The target is a thioredoxin-like fold domain-containing protein from Paenibacillus.

Target sequence: MSNDFLIDRTDKRVNIEYGSTGTIVFFMSKTCEKCDFTIISQYSKILYFKTYIFLDADEQFVNDIQQQFPSFQIQKSNLTVLNKELNVEAVPMVYALNKVGQIVGAGIFNTYDSLLRKISPLVEVFGTGRLSHESIS

Starting minibinder: MKFELIDKDDDNTYYKAEDDDLRISVYIIKIGITGYIVAYFKIKKPNIAFIYLELDGKLERVGGNAEYEDLSEESKKKIDEAFKYVKDFINQ

A model of the two together, with the target as the first chain:
Amino acid sequence: MSNDFLIDRTDKRVNIEYGSTGTIVFFMSKTCEKCDFTIISQYSKILYFKTYIFLDADEQFVNDIQQQFPSFQIQKSNLTVLNKELNVEAVPMVYALNKVGQIVGAGIFNTYDSLLRKISPLVEVFGTGRLSHESIS
Amino acid sequence: MKFELIDKDDDNTYYKAEDDDLRISVYIIKIGITGYIVAYFKIKKPNIAFIYLELDGKLERVGGNAEYEDLSEESKKKIDEAFKYVKDFINQ
């Protein structure tokens, strides 16, 4: 298949579908002891960016996570593909993408606070990530 | 205005500088073997914010809650000043 490199050195872009206020991409694994989905649950209650979870797990676990986060796009994958295609060298990891898919935040997170710091550029500009329902006159 | 180290780990170094008018955040991010710089500039009044990404040795505007071309002269001057502070800091 094509060499659709997640991080192109020339424009630093992830090749997926993006949200208009930006996109958050989580990288997780079922066997990762540090991959704490309660951090993502905290995120999901406060922030409303378009969100992916690329998840190295069996189909049943992927389905369980999809049920827990019905508004997110859960992509079944594996750590080898994540490393090769998405430049993911460790998990749990996050990318924050602008509306054209350029990475404006990235890193390993182990607490909700560290997650917020890694996605901070989008939060600072777009607040919670909502557009249409956040207009208050 | 003075940049302070706020946080540093294996993949990110985060600096901030702030005064009454302006907040500047600088993130030095490593992705694989390649590092690059993201900068966030916020004018506090009016509430204007921009994101810059270092591409090919230049900071390029890649996001914001306003259009730079529509800003007042005063706001443009503040954004240009923030840009200079970041360039001077990075080149130290």
């Amino acid at each position: 298949m094509s060499n659709d490199f997640l991080i192109d050195r020339t424009d630093k872009r992830v090749n997926i579908e993006y949200g208009s206020t930006g996109t958050i991409v989580f990288f997780m694994s079922k066997t990762c002891e540090k991959c704490d989905f309660t951090i993502i649950s905290q995120y999901s209650k406060i922030l409303y960016f378009k969100t992916y979870i690329f998840l190295d797990a069996d189909e049943q676990f992927v389905n369980d996570i999809q049920q827990q986060f019905p508004s997110f796009q859960i992509q079944k994958s594996n750590l080898t593909v994540l490393n090769k295609e998405l430049n993911v060298e460790a998990v749990p990891m996050v990318y924050a993408l602008n509306k054209v898919g350029q990475i404006v935040g990235a890193g390993i997170f182990n607490t909700y606070d560290s997650l917020l710091r890694k996605i901070s550029p989008l939060v600072e500009v777009f607040g919670t990530g909502r557009l249409s329902h956040e207009s208050i006159s | 205005m003075k940049f302070e180290l706020i946080d540093k780990d294996d993949d990110n170094t985060y600096y901030k500088a702030e005064d009454d008018d302006l907040r500047i955040s600088v993130y030095i991010i490593k992705i694989g073997i390649t590092g690059y710089i993201v900068a966030y500039f916020k004018i506090k009044k009016p509430n204007i914010a921009f994101i810059y990404l270092e591409l090919d040795g230049k900071l390029e505007r890649v996001g914001g809650n306003a259009e730079y071309e529509d800003l007042s002269e005063e706001s443009k001057k503040k954004i240009d000043e923030a840009f200079k502070y970041v360039k001077d800091f990075i080149n130290q």

Every structure and binding outcome here is a computational prediction, and none comes from an experiment.

The first candidate carries p.Arg23Thr on the binder's strand 3, where arginine forms a salt bridge with target Glu124. Adding this mutation should make no real difference to predicted binding, so the starting design remains the baseline. Threonine finds no lasting contact, which suggests the bridge is dispensable.

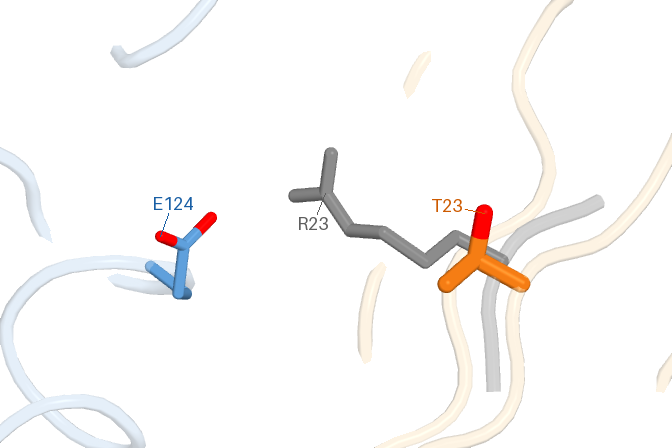
Binder mutation p.Arg23Thr near Glu124, with the old side chain gray, the new one orange and target residues blue. In every panel, a dashed line is a polar contact in that particular model; the text follows the consensus of the predictions, so the two can differ.

On strand 5, p.Leu55Met replaces a leucine that grazes target Gln102. The resulting binder is predicted to be about as tight as the baseline, which stays. Methionine brushes target Asp8, Arg9 and Gln102, while binder Tyr36 and Glu54 pick up contacts with Arg9, apparently to little effect.

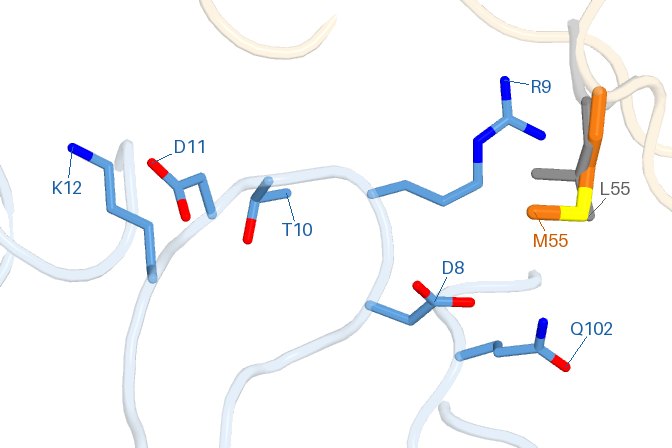
Mutation p.Leu55Met with target Asp8 through Lys12 and Gln102.

Binder Gly35, on strand 4, has no stable contact with the target. Should p.Gly35Glu be adopted, the target is expected to be held more tightly, and this becomes the baseline. Glutamate only skims target Lys12, too little to explain the gain. Charge attraction may help, as may replacing a flexible glycine in a strand.

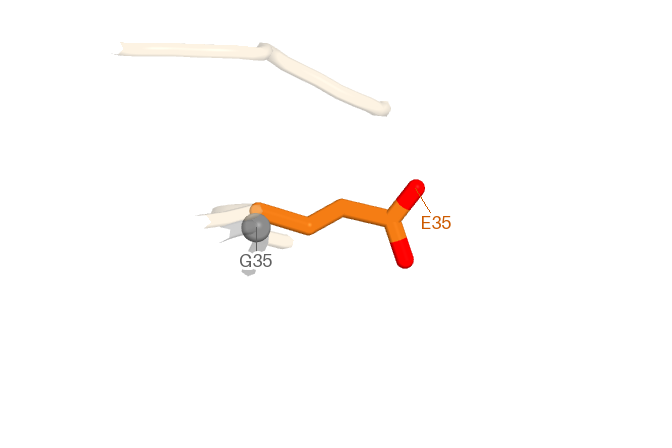
Mutation p.Gly35Glu, with no target residue near enough to draw.

In a binder loop, p.Gly32Arg replaces a glycine that just reaches target Glu89. Adding it should tighten predicted binding, and it is carried forward. Arginine forms a salt bridge with Glu89, hydrogen-bonds to target Asn83 and Asn87, and lies against Asn87 and Glu89. Its length and positive charge probably suit this polar, acidic patch.

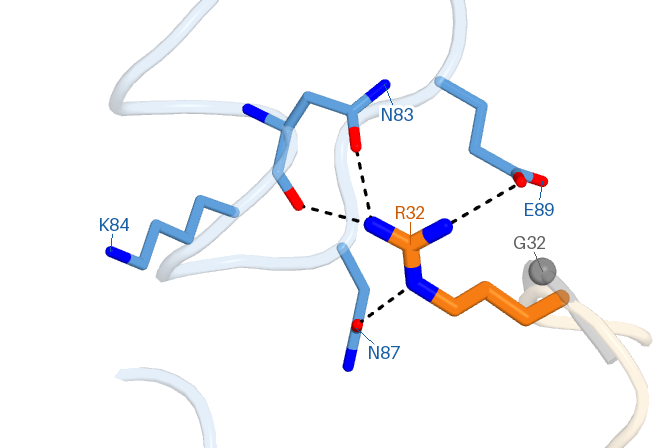
Mutation p.Gly32Arg with target Asn83, Lys84, Asn87 and Glu89.

With p.Arg23Tyr, an aromatic ring replaces the binder arginine that pairs with target Glu124. This candidate is modelled as binding about as tightly as the baseline and is set aside. Tyrosine hardly meets Glu124, and binder Tyr40 loses its hydrogen bond to that residue's backbone. Again, the charge at position 23 seems optional.

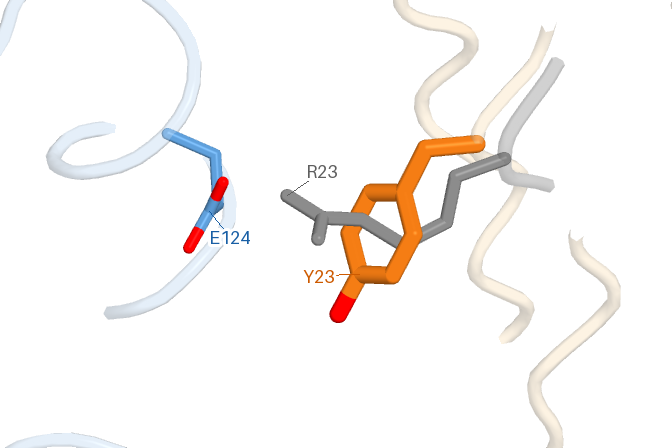
Mutation p.Arg23Tyr beside target Glu124.

Binder loop residue Asn65 lightly touches target Val125. With p.Asn65Arg in place, the predicted hold is about equally tight, so the baseline stands. Arginine hydrogen-bonds to the backbone of target Val125 and Phe126 and rests on Phe126. Binder Tyr40 loses a hydrogen bond to target Glu124, perhaps offsetting those gains.

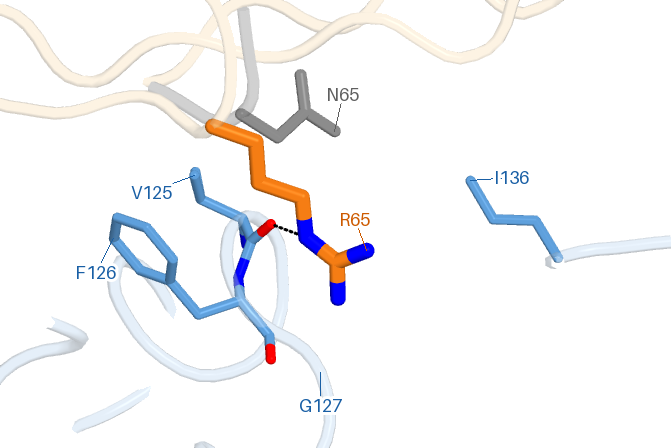
Mutation p.Asn65Arg with target Val125, Phe126, Gly127 and Ile136.

The mutation p.Arg32Asp swaps out the loop arginine that engages target Asn83, Asn87 and Glu89. Making this change should weaken predicted binding, so arginine stays. Aspartate still touches Glu89, but the hydrogen bonds and salt bridge are gone, and the neighboring negative charges probably repel.

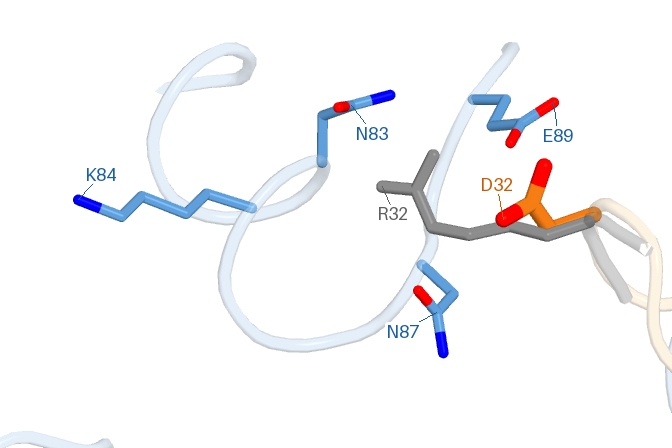
Mutation p.Arg32Asp with target Asn83, Lys84, Asn87 and Glu89.

Next under evaluation is p.Leu53Tyr, at a strand 5 leucine that rests against target Gln102. The result is predicted to bind far more loosely than the baseline and is dropped. Tyrosine also rests against Gln102, so the contacts don't explain the loss. The larger ring may fit poorly here.

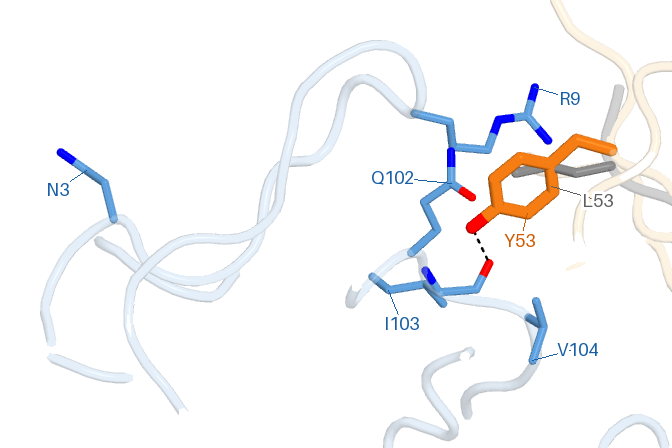
Mutation p.Leu53Tyr with target Asn3, Arg9 and Gln102 through Val104.

Back in the loop, p.Arg32Tyr replaces the arginine bonded to target Asn83, Asn87 and Glu89. Should it be adopted, the computed hold will be weaker, so the baseline is unchanged. Tyrosine keeps only the packing against Glu89, and binder Ile31 loses touch with Asn87. Bulk alone seems unable to stand in for arginine.

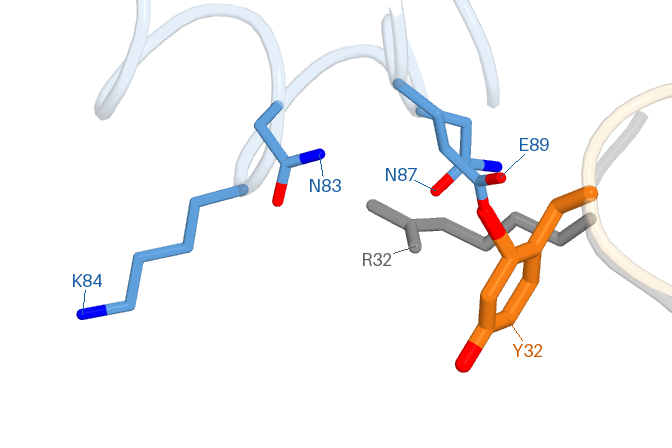
Mutation p.Arg32Tyr with target Asn83, Lys84, Asn87 and Glu89.

Binder Ala49, on strand 5, sits against target Val125. Adding p.Ala49Ser should leave predicted binding much the same, and alanine is retained. Serine makes only glancing contact with Val125, and binder Tyr40 loses a hydrogen bond to target Glu124. Neither interaction appears decisive.

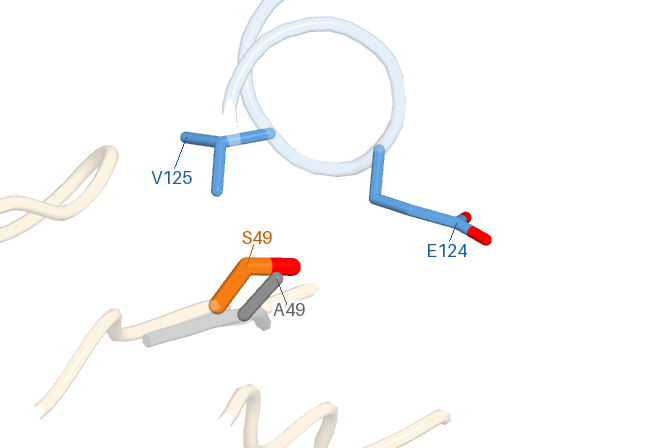
Mutation p.Ala49Ser beside target Glu124 and Val125.

The candidate with p.Arg32Asn puts a neutral amide where arginine reaches target Asn83, Asn87 and Glu89. It is predicted to be a looser binder than the baseline and is not kept. Asparagine contacts only Glu89. Binder Ile31 loses target Asn87, while binder Leu53 gains target Val104. Polarity without length or positive charge seems insufficient.

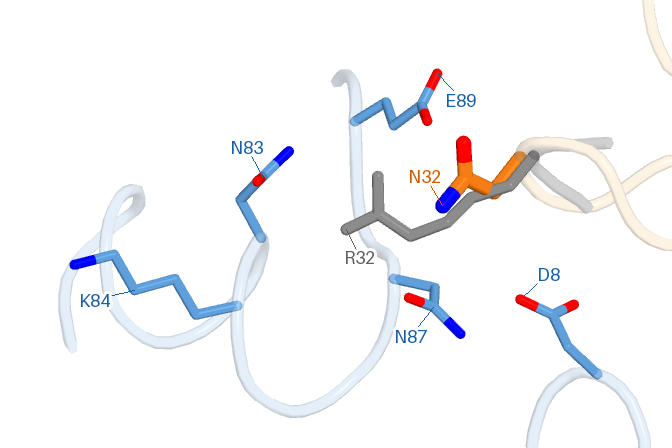
Mutation p.Arg32Asn with target Asp8, Asn83, Lys84, Asn87 and Glu89.

On strand 5, p.Leu53Asn exchanges the leucine lying against target Gln102 for a polar residue of similar size. If it is adopted, the target is expected to be held far more weakly, so leucine remains. No reliable bound arrangement emerges, leaving no contacts to interpret. Together with the tyrosine result, this suggests the position needs a moderately sized hydrophobic side chain.

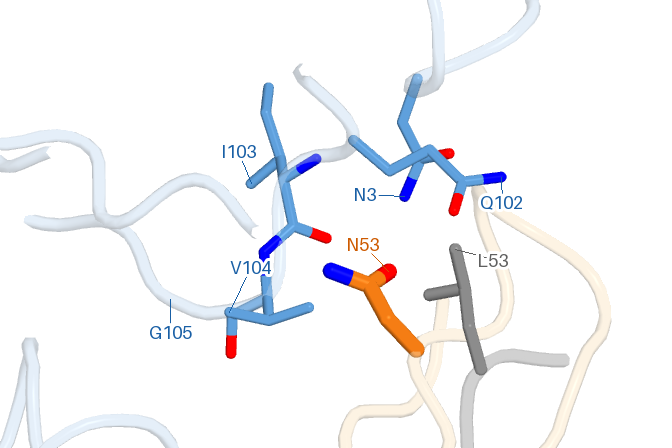
Mutation p.Leu53Asn overlaid on the baseline's pose, with target Asn3 and Gln102 through Gly105.

Binder Val62, on strand 6, makes a backbone hydrogen bond with target Asn98. Introducing p.Val62Gln should make predicted binding much weaker, and the baseline stays. Glutamine merely brushes target Asn98 and Gln102, and that bond disappears. Binder Leu53 gains target Val104, but binder Tyr40 loses its bond to the target's Glu124 backbone. Valine's branched shape favors strands and may hold the backbone in position.

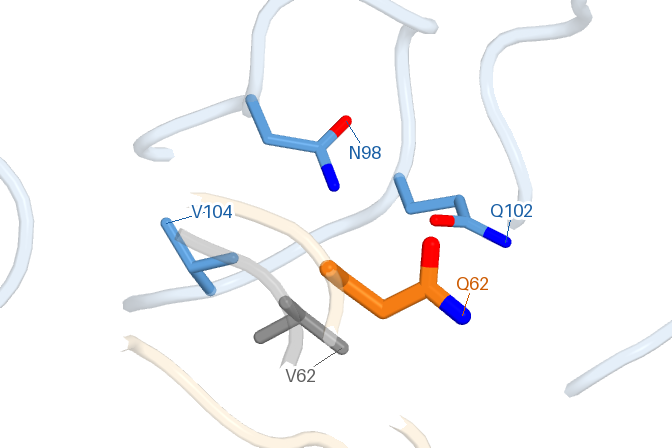
Mutation p.Val62Gln with target Asn98, Gln102 and Val104.

On strand 4, p.Tyr40Val replaces a tyrosine that hydrogen-bonds to target Glu124 and lies against it and Val125. The resulting binder is predicted to be tighter and becomes the new baseline. Valine nestles against target Pro121 and Glu124, though binder Ile51 loses Pro121. Binder Ser25 and Tyr27 now hydrogen-bond to Glu124, and binder Lys42 to its backbone. The smaller side chain probably lets these neighbors close in.

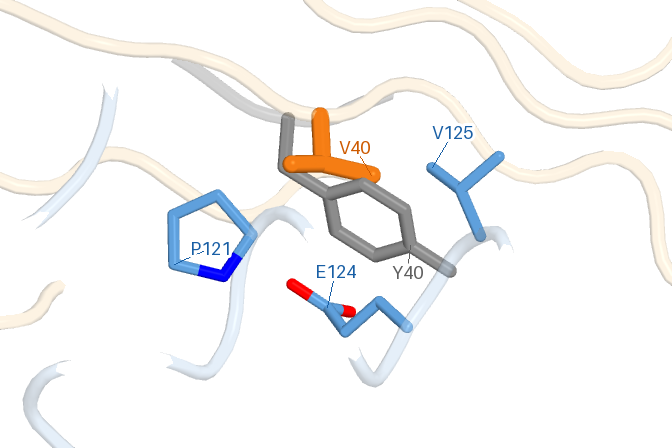
Mutation p.Tyr40Val with target Pro121, Glu124 and Val125.

Binder Asn12, on strand 2, hydrogen-bonds to the backbone of target Ala106 and leans on target Lys118. Should p.Asn12Glu be adopted, the modelled hold will be about equally tight, so asparagine stays. Glutamate keeps the Lys118 contact but loses the bond. New packing of binder Asp11 against target Ile108, and binder Tyr14 against target Arg117, may compensate.

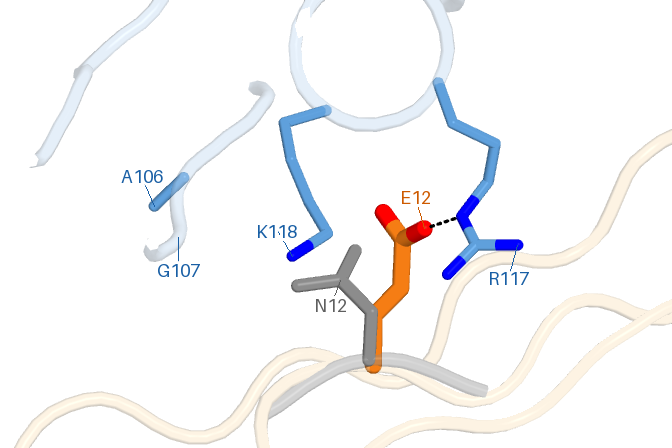
Mutation p.Asn12Glu with target Ala106, Gly107, Arg117 and Lys118.

With p.Arg32Lys, lysine takes over from the loop arginine that contacts target Asn83, Asn87 and Glu89. The swap should make predicted binding no different to speak of, and the baseline keeps arginine. Lysine lies along Asn87 and Glu89 without the hydrogen bonds or salt bridge. A long, positive side chain therefore seems to matter more than those particular bonds.

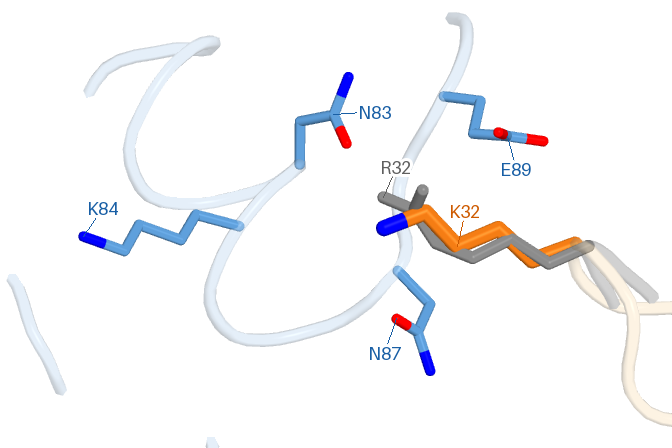
Mutation p.Arg32Lys with target Asn83, Lys84, Asn87 and Glu89.

The mutation p.Val38Tyr enlarges a strand 4 residue seated on target Val104 and Pro121. This candidate is computed to bind about as tightly as the baseline and is not carried forward. Tyrosine contacts target Ile103 and Val104 and hydrogen-bonds to the Ile103 backbone. Binder Tyr36, Ile51 and Val62 gain packing while binder Leu53 loses target Gln102, possibly an even trade.

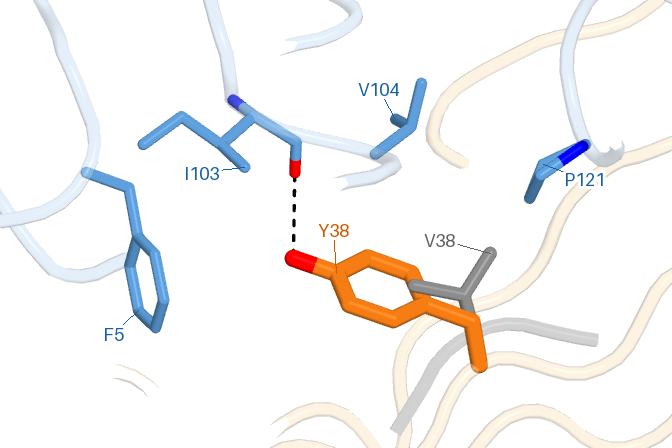
Mutation p.Val38Tyr with target Phe5, Ile103, Val104 and Pro121.

Binder Asp7, on strand 1, lies against target Arg117 and forms a salt bridge with it. With p.Asp7Val, the target is expected to be held about as tightly, leaving the baseline in place. Valine keeps the packing without the bridge, and binder Tyr14 gains contact with target Ile136. This charge pair looks replaceable.

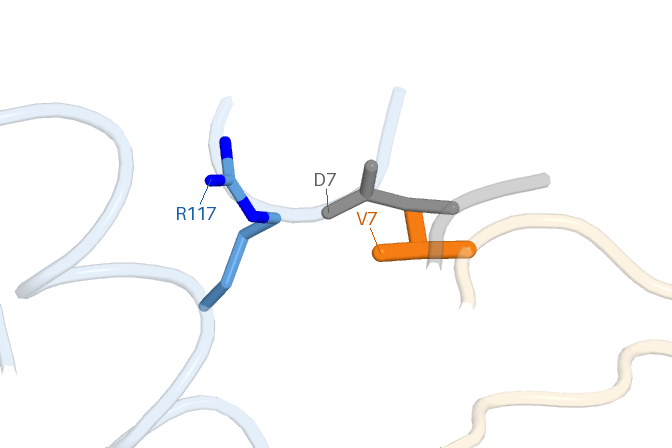
Mutation p.Asp7Val beside target Arg117.

The best design overall combines p.Gly32Arg, p.Gly35Glu and p.Tyr40Val, and is predicted to bind far more tightly than the start.

Final sequence: MKFELIDKDDDNTYYKAEDDDLRISVYIIKIRITEYIVAVFKIKKPNIAFIYLELDGKLERVGGNAEYEDLSEESKKKIDEAFKYVKDFINQ

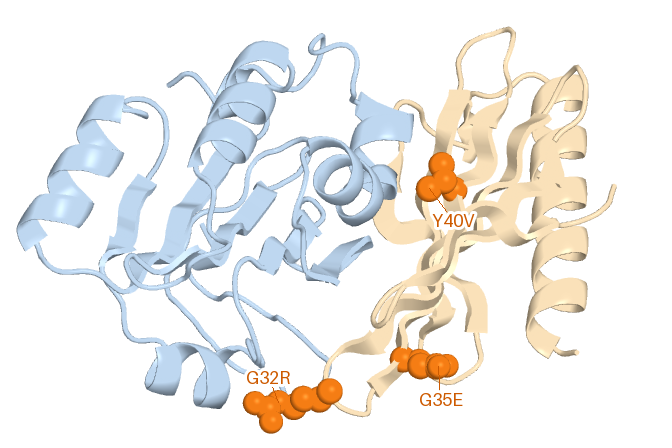
The final complex, with the target pale blue, the binder pale orange and side chains that differ from the start as orange spheres.

For this target, the predictions favor a binder whose strands lay hydrophobic residues (Ile29, Ile31, Val38 and Ile51) across target Ile103 through Ala106, Pro121 and Val125. Alongside them, binder Asp9 and Asp11 pair with target Lys118. Of these binder positions, only 38 is varied, and it tolerates tyrosine.

The clearest predicted preferences on the binder are leucine at 53, valine at 62, and arginine or lysine at 32, facing target Asn87 and Glu89. Glutamate is favored over glycine at 35. Compact valine is favored over tyrosine at 40, with polar neighbors bonding to target Glu124. Binder positions 7, 12, 23, 49, 55 and 65 accept the mutations tried without clear benefit, even where hydrogen bonds are added. The predictions argue against aspartate, asparagine or tyrosine at 32, and most strongly against tyrosine or asparagine at 53 and glutamine at 62.